# Nanobody design against a Flavobacteriaceae abasic site processing protein

A strand tyrosine was the most distinctive residue of this site, offering both a ring to pack against and a hydrogen-bond partner for the binder's backbone. It belonged to the abasic site processing protein from Flavobacteriaceae. All effects on binding described here were predicted from computed structures, and none was measured in a laboratory.

Target sequence: MCFHISNWHEPAFWENKFKVSVSDERLRPLMSNPHYHLNGFSHPNVLVIPQEKSDVLAPGVWGIVPTDKNPDEILSYYKEALNYGSGLNAQSEKLFNHFIYRESVMTKRCIIPVDGFFEPHEHNKKKYPFYIKQKEGKGLALAGIYTVIGTYITFSILTKQATPLFEKIHNIKKRQPVILPPDHVKDWLSDSLNETGVKELVNLSYPEEQLDTYTISRDLFNPKIDSDIKTILDPVEYIELRTII

Starting nanobody: QVQLVESGGGLVQAGGSLKVSCAASGRTLDINAMAWFRQAPGKEREFVSGIDYFGDTKYADSVKGRFTISRDNTKNTVSLQMDSLKPEDTAVYYCAANSILGLIGSRESAYQYWGQGTQVTVSS

Co-folded model of the target and the binder:
């Protein structure tokens, strides 16, 4: 389950990479603050590229909310949905059956640009965070779906069954986010994509040789520590993991 | 990790004016909308006014035209100027904030950070 991302590039980087523009220039100063660690359970604002306006970066709240809710109910919905992960992830296997996802999957797909994401590895009942990034620091495009609540985009990151690489990293649930290869980002946002095409894109493998993965400080998972700092991304070696990873 | 601290409450005569302020500290990058709620003895807490990061405002009908909310984004403070005060304005005034960009909710459920409150008493 992907509940932790990093997003420390400023909006201009993503605008150039994806050929999009922020939807409102008042967002630029607000969304320029780097975030080395965003915990999804804080339901942060993240710039996303929505299918319905695929030429913009627009703010979305991380945590998909069903469309029968009012904006005043967004935060309380997350508390009610906590046992179900507060809408942070959507299992791609459920896209066409789940009552929230099926209403979004064909017309409300999005891209979540990230610098990287974090996954827990369990060893001897301890959790060790791995950081996953594009090898050259060029960022990743995560696939998502969204709803619109009043004027607010609320989104989930899609997950799927882990590849062998991610199975070793996230060894408990063996899930991974859907990472789109760069040449398929536009396909994911296309209004002409049909159900078969959605299923095919979700199941594409990202080139694993283009990923860099390494362990970092366990402070990432400590709620008493401010982990949204640049040094959280520093590699930390754990000798007890050498024979496994 | 956001702390909200209210100040400026006190005793004022009906028809008078008072200004309450709220300062945010900690992870202030997580703050988007700020609002005032109030709770009179024996009553439920009710929305008074809110302001988002961009300066857009919302007011409860009972205070419209008498109260003015303002915000300083560089100091992460919000203020409520209360004019033409009435005895029914007597309450504990609470500062609240949320992390949702542009959401000025009128219900408590729209806010995740709360201060301890400041007493405003309006005598006849």
């Amino acid at each position: 389950m992907c509940f932790h991302i990093s997003n420390w590039h400023e909006p201009a980087f993503w605008e150039n990479k994806f050929k999009v523009s922020v939807s409102d220039e008042r967002l630029r100063p607000l969304m320029s603050n780097p975030h080395y660690h965003l915990n999804g359970f804080s339901h942060p604002n993240v710039l996303v590229i929505p299918q319905e306006k695929s030429d913009v970066l627009a703010p979305g709240v991380w945590g998909i909310v069903p469309t029968d809710k009012n904006p005043d109910e967004i935060l309380s919905y997350y508390k009610e949905a906590l046992n179900y992960g507060s809408g942070l992830n959507a299992q791609s296997e459920k896209l066409f059956n789940h009552f929230i996802y099926r209403e979004s999957v064909m017309t409300k797909r999005c891209i979540i640009p990230v610098d990287g994401f974090f996954e827990p590895h369990e060893h001897n009942k301890k959790k060790y965070p791995f950081y996953i990034k594009q090898k050259e620091g060029k960022g990743l495009a995560l696939a998502g779906i969204y709803t619109v609540i009043g004027t607010y985009i609320t989104f989930s990151i899609l997950t799927k069954q882990a590849t062998p690489l991610f199975e070793k990293i996230h060894n408990i649930k063996k899930r991974q986010p859907v990472i789109l290869p760069p040449d398929h980002v536009k396909d994911w946002l296309s209004d002409s994509l049909n159900e078969t095409g959605v299923k095919e894109l979700v199941n594409l493998s990202y080139p694993e040789e283009q990923l860099d993965t390494y362990t970092i400080s366990r402070d990432l998972f400590n709620p008493k520590i401010d982990s949204d700092i640049k040094t959280i991304l520093d590699p930390v070696e754990y000798i007890e993991l050498r024979t496994i990873i | 990790q956001v702390q909200l601290v209210e100040s400026g409450g006190g005793l004022v005569q009906a028809g008078g004016s008072l200004k309450v302020s709220c300062a945010a500290s900690g992870r202030t990058l997580d703050i988007n909308a700020m609002a005032w709620f109030r709770q009179a003895p024996g009553k439920e807490r009710e929305f008074v006014s809110g302001i988002d990061y961009f300066g857009d405002t919302k007011y409860a009908d009972s205070v419209k035209g008498r109260f003015t909310i303002s915000r300083d984004n560089t100091k992460n403070t919000v203020s409520l100027q209360m004019d033409s005060l009435k005895p029914e304005d007597t309450a504990v005034y609470y500062c609240a904030a949320n992390s949702i960009l542009g959401l000025i909710g009128s219900r408590e459920s729209a806010y995740q950070y709360w201060g301890q409150g400041t007493q405003v008493t309006v005598s006849s």

Numbering runs sequentially along each chain and follows no antibody scheme. At the start, the binder's CDR3 laid I100 and L103 against that tyrosine, Y152, and also reached the target's N45 and the helix spanning P71 to S76. In CDR2, Y53 and F54 rested on target L30 and R26, while R27 in CDR1 formed salt bridges with target D226 and D228. Each trial mutated the best design so far, called the template, and was compared with it.

## Trial 1

F54→W + G102→Q + L103→I made the modelled interface deteriorate sharply. In the template, F54 lay against target R26, the backbones of G102 and L103 hydrogen-bonded to target Y152, and the L103 side chain covered P71 and Y152. The mutant could not be placed reliably, so no new contacts showed which mutation did the damage.

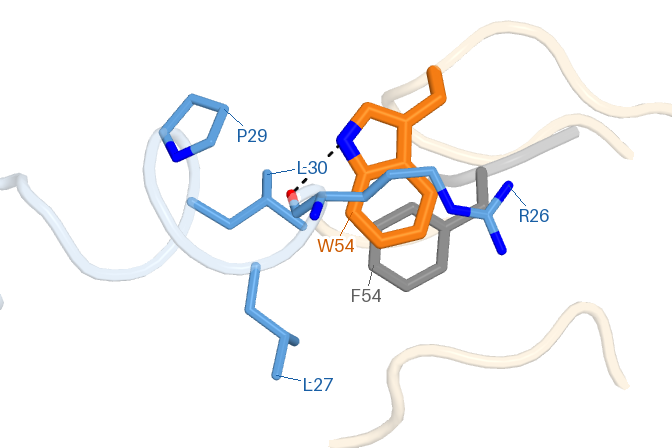
F54→W near target R26, L27, P29 and L30, with the old side chain in gray, the new one in orange and target residues in blue. In every panel, a dashed line is a polar contact in that particular model; the text goes by what most predictions agree on, which may be fewer bonds.

## Trial 2

With D56→Q + L103→W, the modelled interface again deteriorated severely. Binder D56 in CDR2 had only grazed target R26, whereas L103 had been seated on P71 and Y152. No dependable binding pose emerged. Tryptophan may have been too bulky for that seat, although removing a negative charge near R26 could also have contributed.

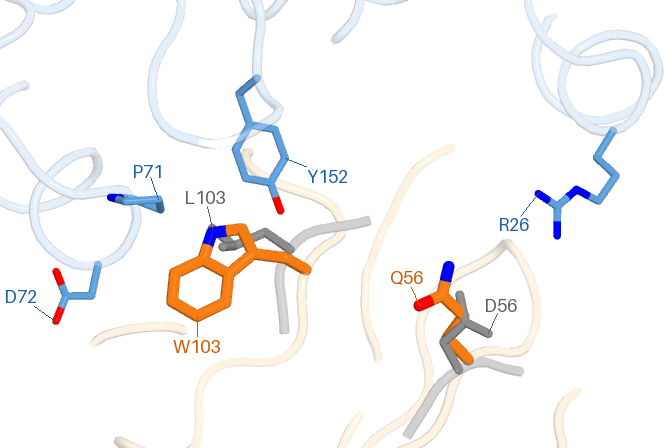
L103→W and D56→Q, shown with target R26, P71, D72 and Y152.

## Trial 3

L29→K was not involved in this trial, whose mutations were L29→F + S99→K + A110→F; the modelled interface deteriorated greatly. Binder L29 had brushed target N33, the S99 backbone had bonded to N45, and A110 had sat against D72. All the replacements were larger, making crowding plausible, but the mutant's position was too uncertain to confirm it.

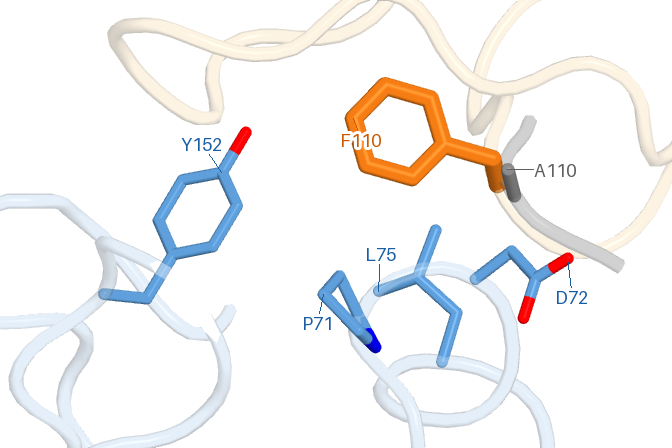
A110→F beside target P71, D72, L75 and Y152.

## Trial 4

The modelled interface deteriorated with F54→I + I100→L, and the starting design remained the template. Binder I54 still met target R26. L100 kept target I74 and L75 but exchanged Y152 for V61, and the neighbouring L101 lost its backbone hydrogen bond to N45. Moving the side-chain branch may have unsettled this stretch of CDR3, though the loss of the aromatic ring at 54 was not tested separately.

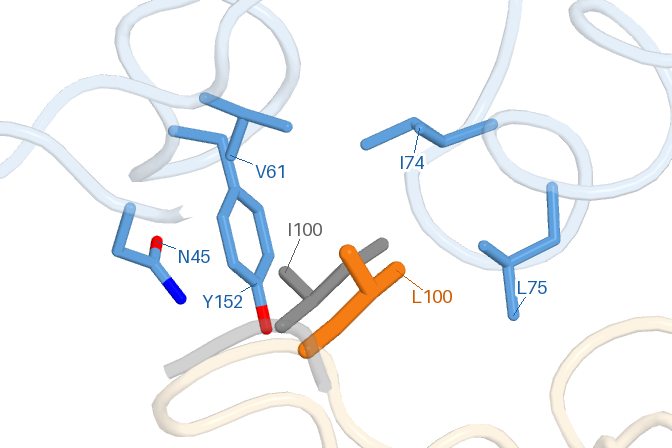
I100→L among target N45, V61, I74, L75 and Y152.

## Trial 5

L29→K + S99→T + Q112→N improved the modelled interface, and this design became the template. Where L29 had barely reached target N33, K29 lay against H35 and formed a salt bridge with D228. T99 preserved the backbone bond to target N45, N112 stayed on L75, and I100 gained contact with V61. A further positive charge beside the target's acidic loop was a likely contributor, but the mutations were only tried together.

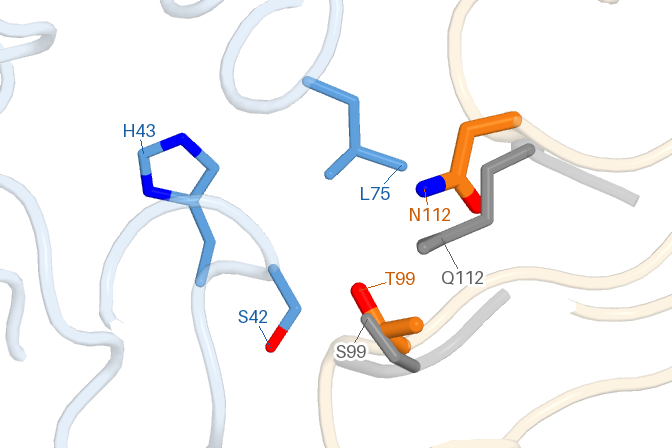
S99→T and Q112→N, with target S42, H43 and L75.

## Trial 6

S109→N left the modelled interface essentially unchanged, and the template was kept. The CDR3 serine had hydrogen-bonded to the backbone of target D72, while asparagine only skimmed D72, E73, L75 and S76. The serine's bond therefore seemed dispensable.

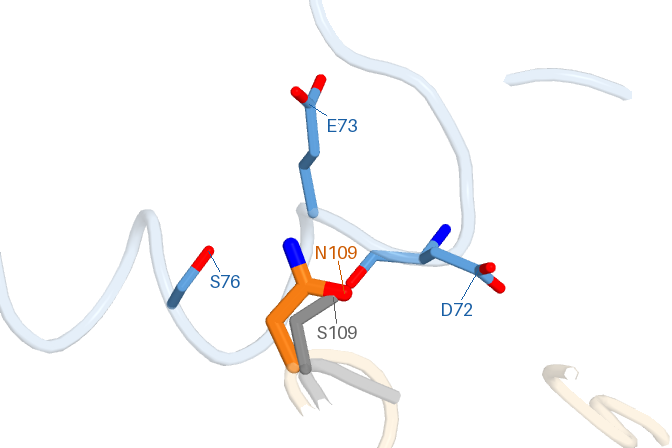
S109→N next to target D72, E73 and S76.

## Trial 7

R107→K made no appreciable difference to the modelled interface and was not adopted. In this template the CDR3 arginine made only glancing contact with target D72, and lysine did the same. Keeping the charge at a loosely engaged position apparently altered little.

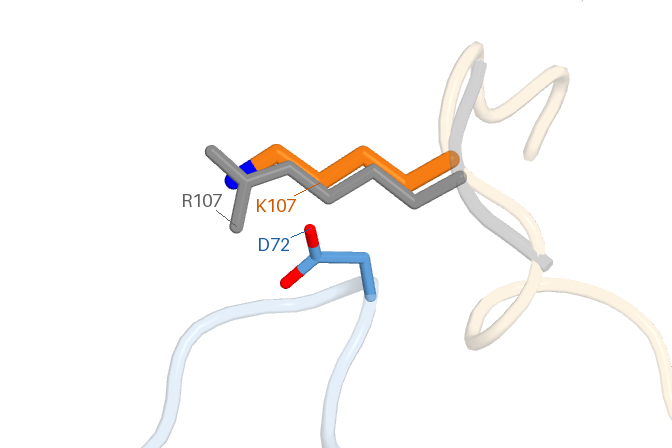
R107→K near target D72.

## Trial 8

After S109→D, the modelled interface held about level, so serine stayed. Aspartate gave up the hydrogen bond to the backbone of target D72 and rested against S76 instead. A negative charge appeared tolerable here despite the acidic residues on that helix.

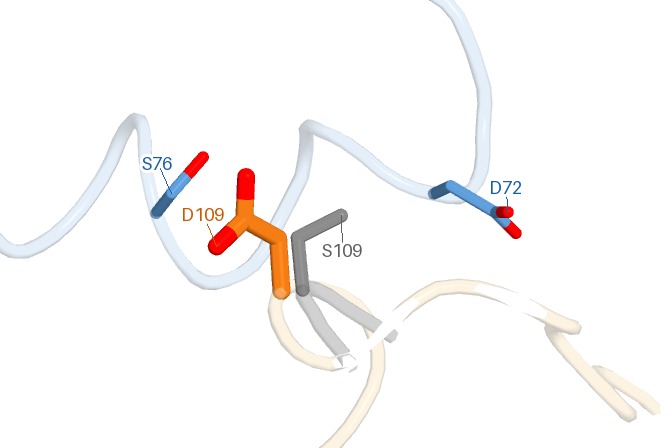
S109→D with target D72 and S76.

## Trial 9

I100→M + N112→M caused a large deterioration of the modelled interface. Binder M100 retained target V61, I74 and L75 but lost Y152, while M112 touched L75 as asparagine had. Leucine at 100 had also lost the tyrosine, hinting that β-branched isoleucine fitted this hydrophobic patch better. A cost from methionine at 112 could not be excluded.

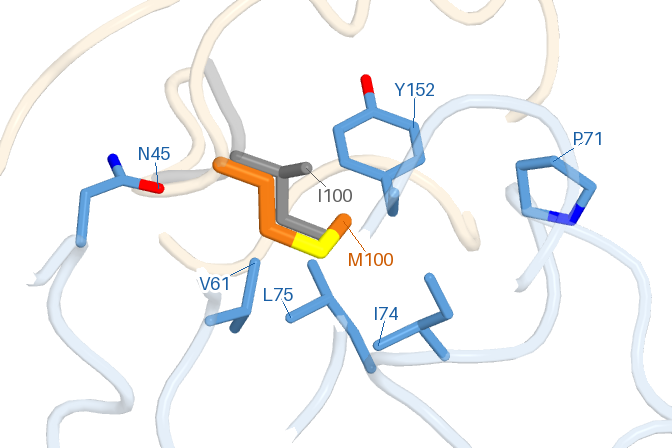
I100→M surrounded by target N45, V61, P71, I74, L75 and Y152.

## Trial 10

For L101→Y + L103→V, the modelled interface deteriorated markedly. Binder L101 had packed against target L30, N45 and P59. Tyrosine kept L30 and P59, added L27 and a backbone hydrogen bond to Y152, and left N45. The shorter V103 touched Y152 and bonded to it through the backbone, but no longer reached P71. The new hydrogen bonds apparently did not make up for the altered packing, although neither mutation could be singled out.

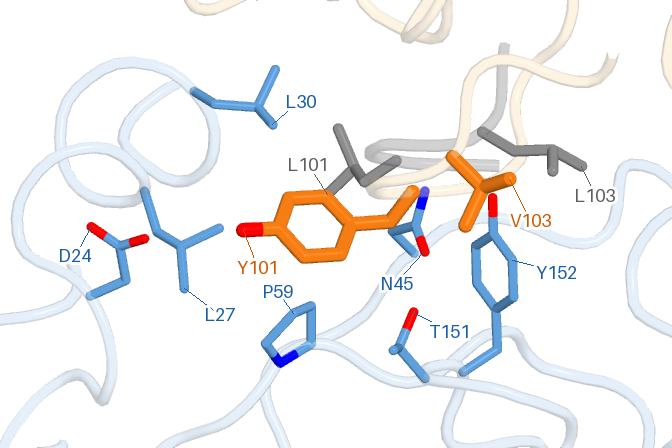
L101→Y and L103→V amid target D24, L27, L30, N45, P59, T151 and Y152.

## Trial 11

With N32→Q + S109→E, the modelled interface improved, and both mutations entered the template. In CDR1, N32 had made no consistent contact, whereas Q32 lightly touched target L30 and N45. E109 replaced the bond to the target's D72 backbone with one to S76 and lay along E73.

Glutamate's longer reach may have offered something aspartate could not. However, it put like charges close together at E73, and binder I100 lost its packing against V61 and Y152, so the contacts explained the gain only in part.

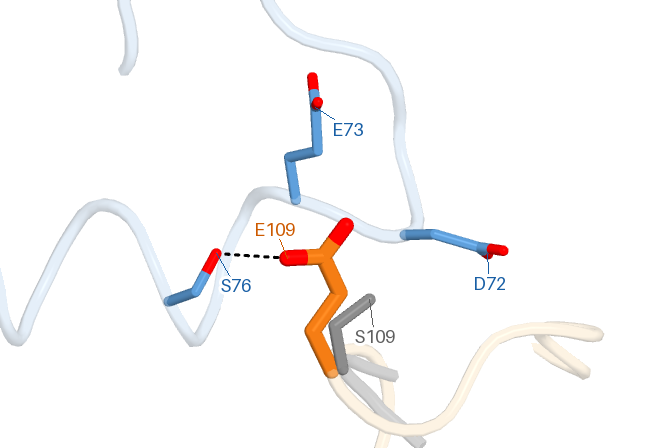
S109→E alongside target D72, E73 and S76.

## Trial 12

A110→G made the modelled interface deteriorate and was discarded. Alanine had pressed against target D72 and shared a backbone-to-backbone hydrogen bond with it, but glycine barely met D72 or L75. Elsewhere, binder I100 regained Y152, L101 traded N45 for L27, and E109 was no longer close to the charge of E73. These shifts did not offset the loss, suggesting that alanine's methyl group and stiffer backbone helped hold CDR3 on the helix.

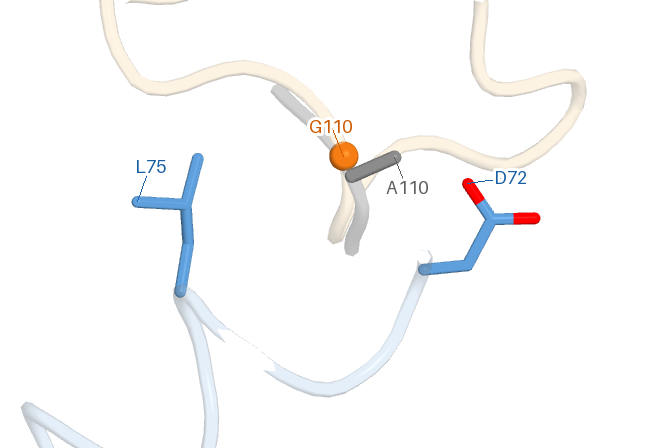
A110→G beside target D72 and L75.

## Trial 13

The single mutation L101→I improved the modelled interface and was carried into the template. Isoleucine kept the packing against target L30 and N45 and the backbone bond to N45, while exchanging P59 for L27. Binder F54 also gained target L30, and I100 recovered V61 and Y152. Since size and hydrophobicity hardly changed, β-branching probably seated the loop and its neighbours more snugly.

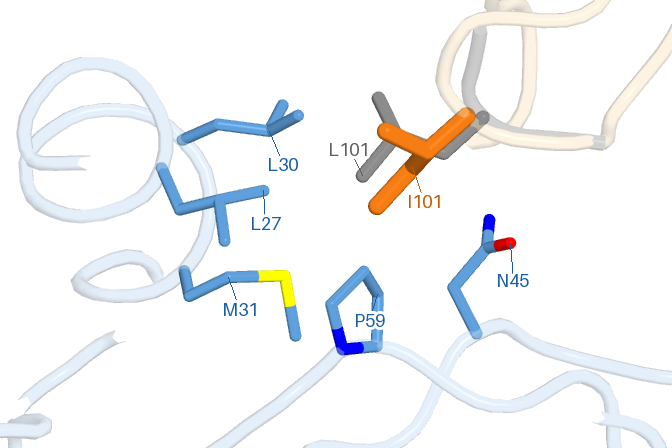
L101→I among target L27, L30, M31, N45 and P59.

## Trial 14

I101→H + A110→R led to a steep deterioration of the modelled interface. The binder shifted, and H101 left target L27, L30 and N45 to lie on Y152 and hydrogen-bond to the P71 backbone. R110 formed a salt bridge with target D72 but lacked alanine's backbone bond. Among other rearrangements, the backbone bond from binder T99 to N45 passed to I100, which lost I74. A polar ring in a hydrophobic position, extra bulk at 110, or both may have displaced the loop.

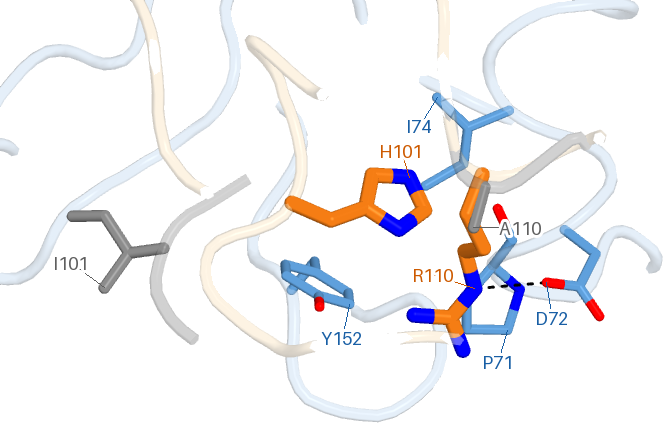
I101→H and A110→R with target P71, D72, I74 and Y152, the old binder laid onto the new pose.

## Trial 15

Y53→M + A110→L made the modelled interface deteriorate heavily, leaving the template in place. Binder M53 still rested on target L30. L110 touched target D72 without the backbone hydrogen bond, and S106 and R107 lost their backbone bonds to D72 too, although R107 gained a salt bridge there. K29 moved its packing from target D228 to H35. Leucine plausibly pushed the loop off the helix, but losing the ring at 53 may also have mattered.

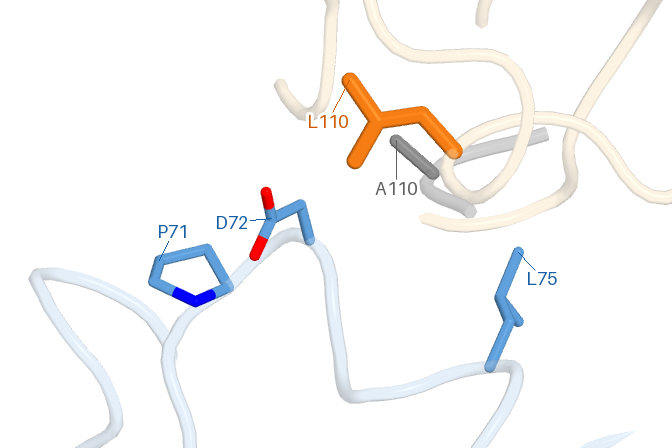
A110→L near target P71, D72 and L75.

## The final design

The best design came from trial 13 and carried L29→K + N32→Q + S99→T + L101→I + S109→E + Q112→N. Its modelled interface was greatly improved over the start and was predicted with confidence.

Final nanobody: QVQLVESGGGLVQAGGSLKVSCAASGRTKDIQAMAWFRQAPGKEREFVSGIDYFGDTKYADSVKGRFTISRDNTKNTVSLQMDSLKPEDTAVYYCAANTIIGLIGSREEAYNYWGQGTQVTVSS

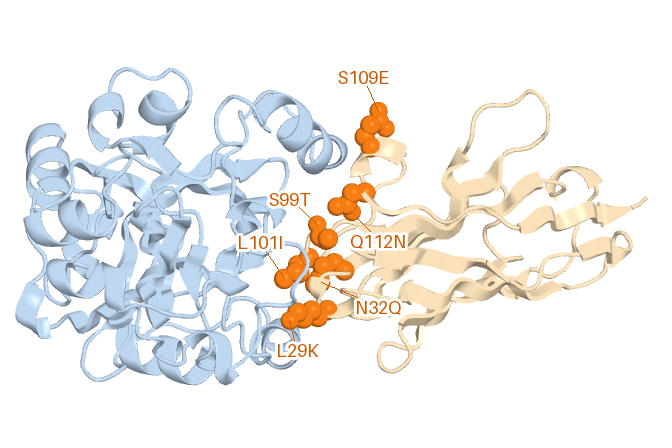
The whole final complex, with the target in pale blue, the binder in pale orange and side chains that differ from the start as orange spheres.

## What this target wants from a binder

The predictions favored a closely fitted aliphatic core in CDR3: I100 against target V61, I74, L75 and Y152, I101 against L27, L30 and N45, and L103 against P71 and Y152. Backbone hydrogen bonds framed it, running from binder T99 and I101 to N45, from G102 to Y152, and from S106, R107 and A110 to D72. Alanine suited position 110, where glycine alone fared worse and every larger residue appeared in a much poorer combination.

Around that core, the favored design matched charges, pairing binder R27 with target D226, K29 with D228, and D56 with R26. It kept aromatic Y53 and F54 on the helix bearing target R26 and L30. Binder position 107 accepted lysine, and 109 accepted several polar side chains, with glutamate part of an improving pair.

The predictions argued against rings at 101, against replacing I100 or L103, and against bulk at 110, although all of that evidence came from combined mutations. Designs that gained a salt bridge to target D72 while losing backbone bonds to it fared far worse, so the models favored keeping the CDR3 backbone close to that aspartate.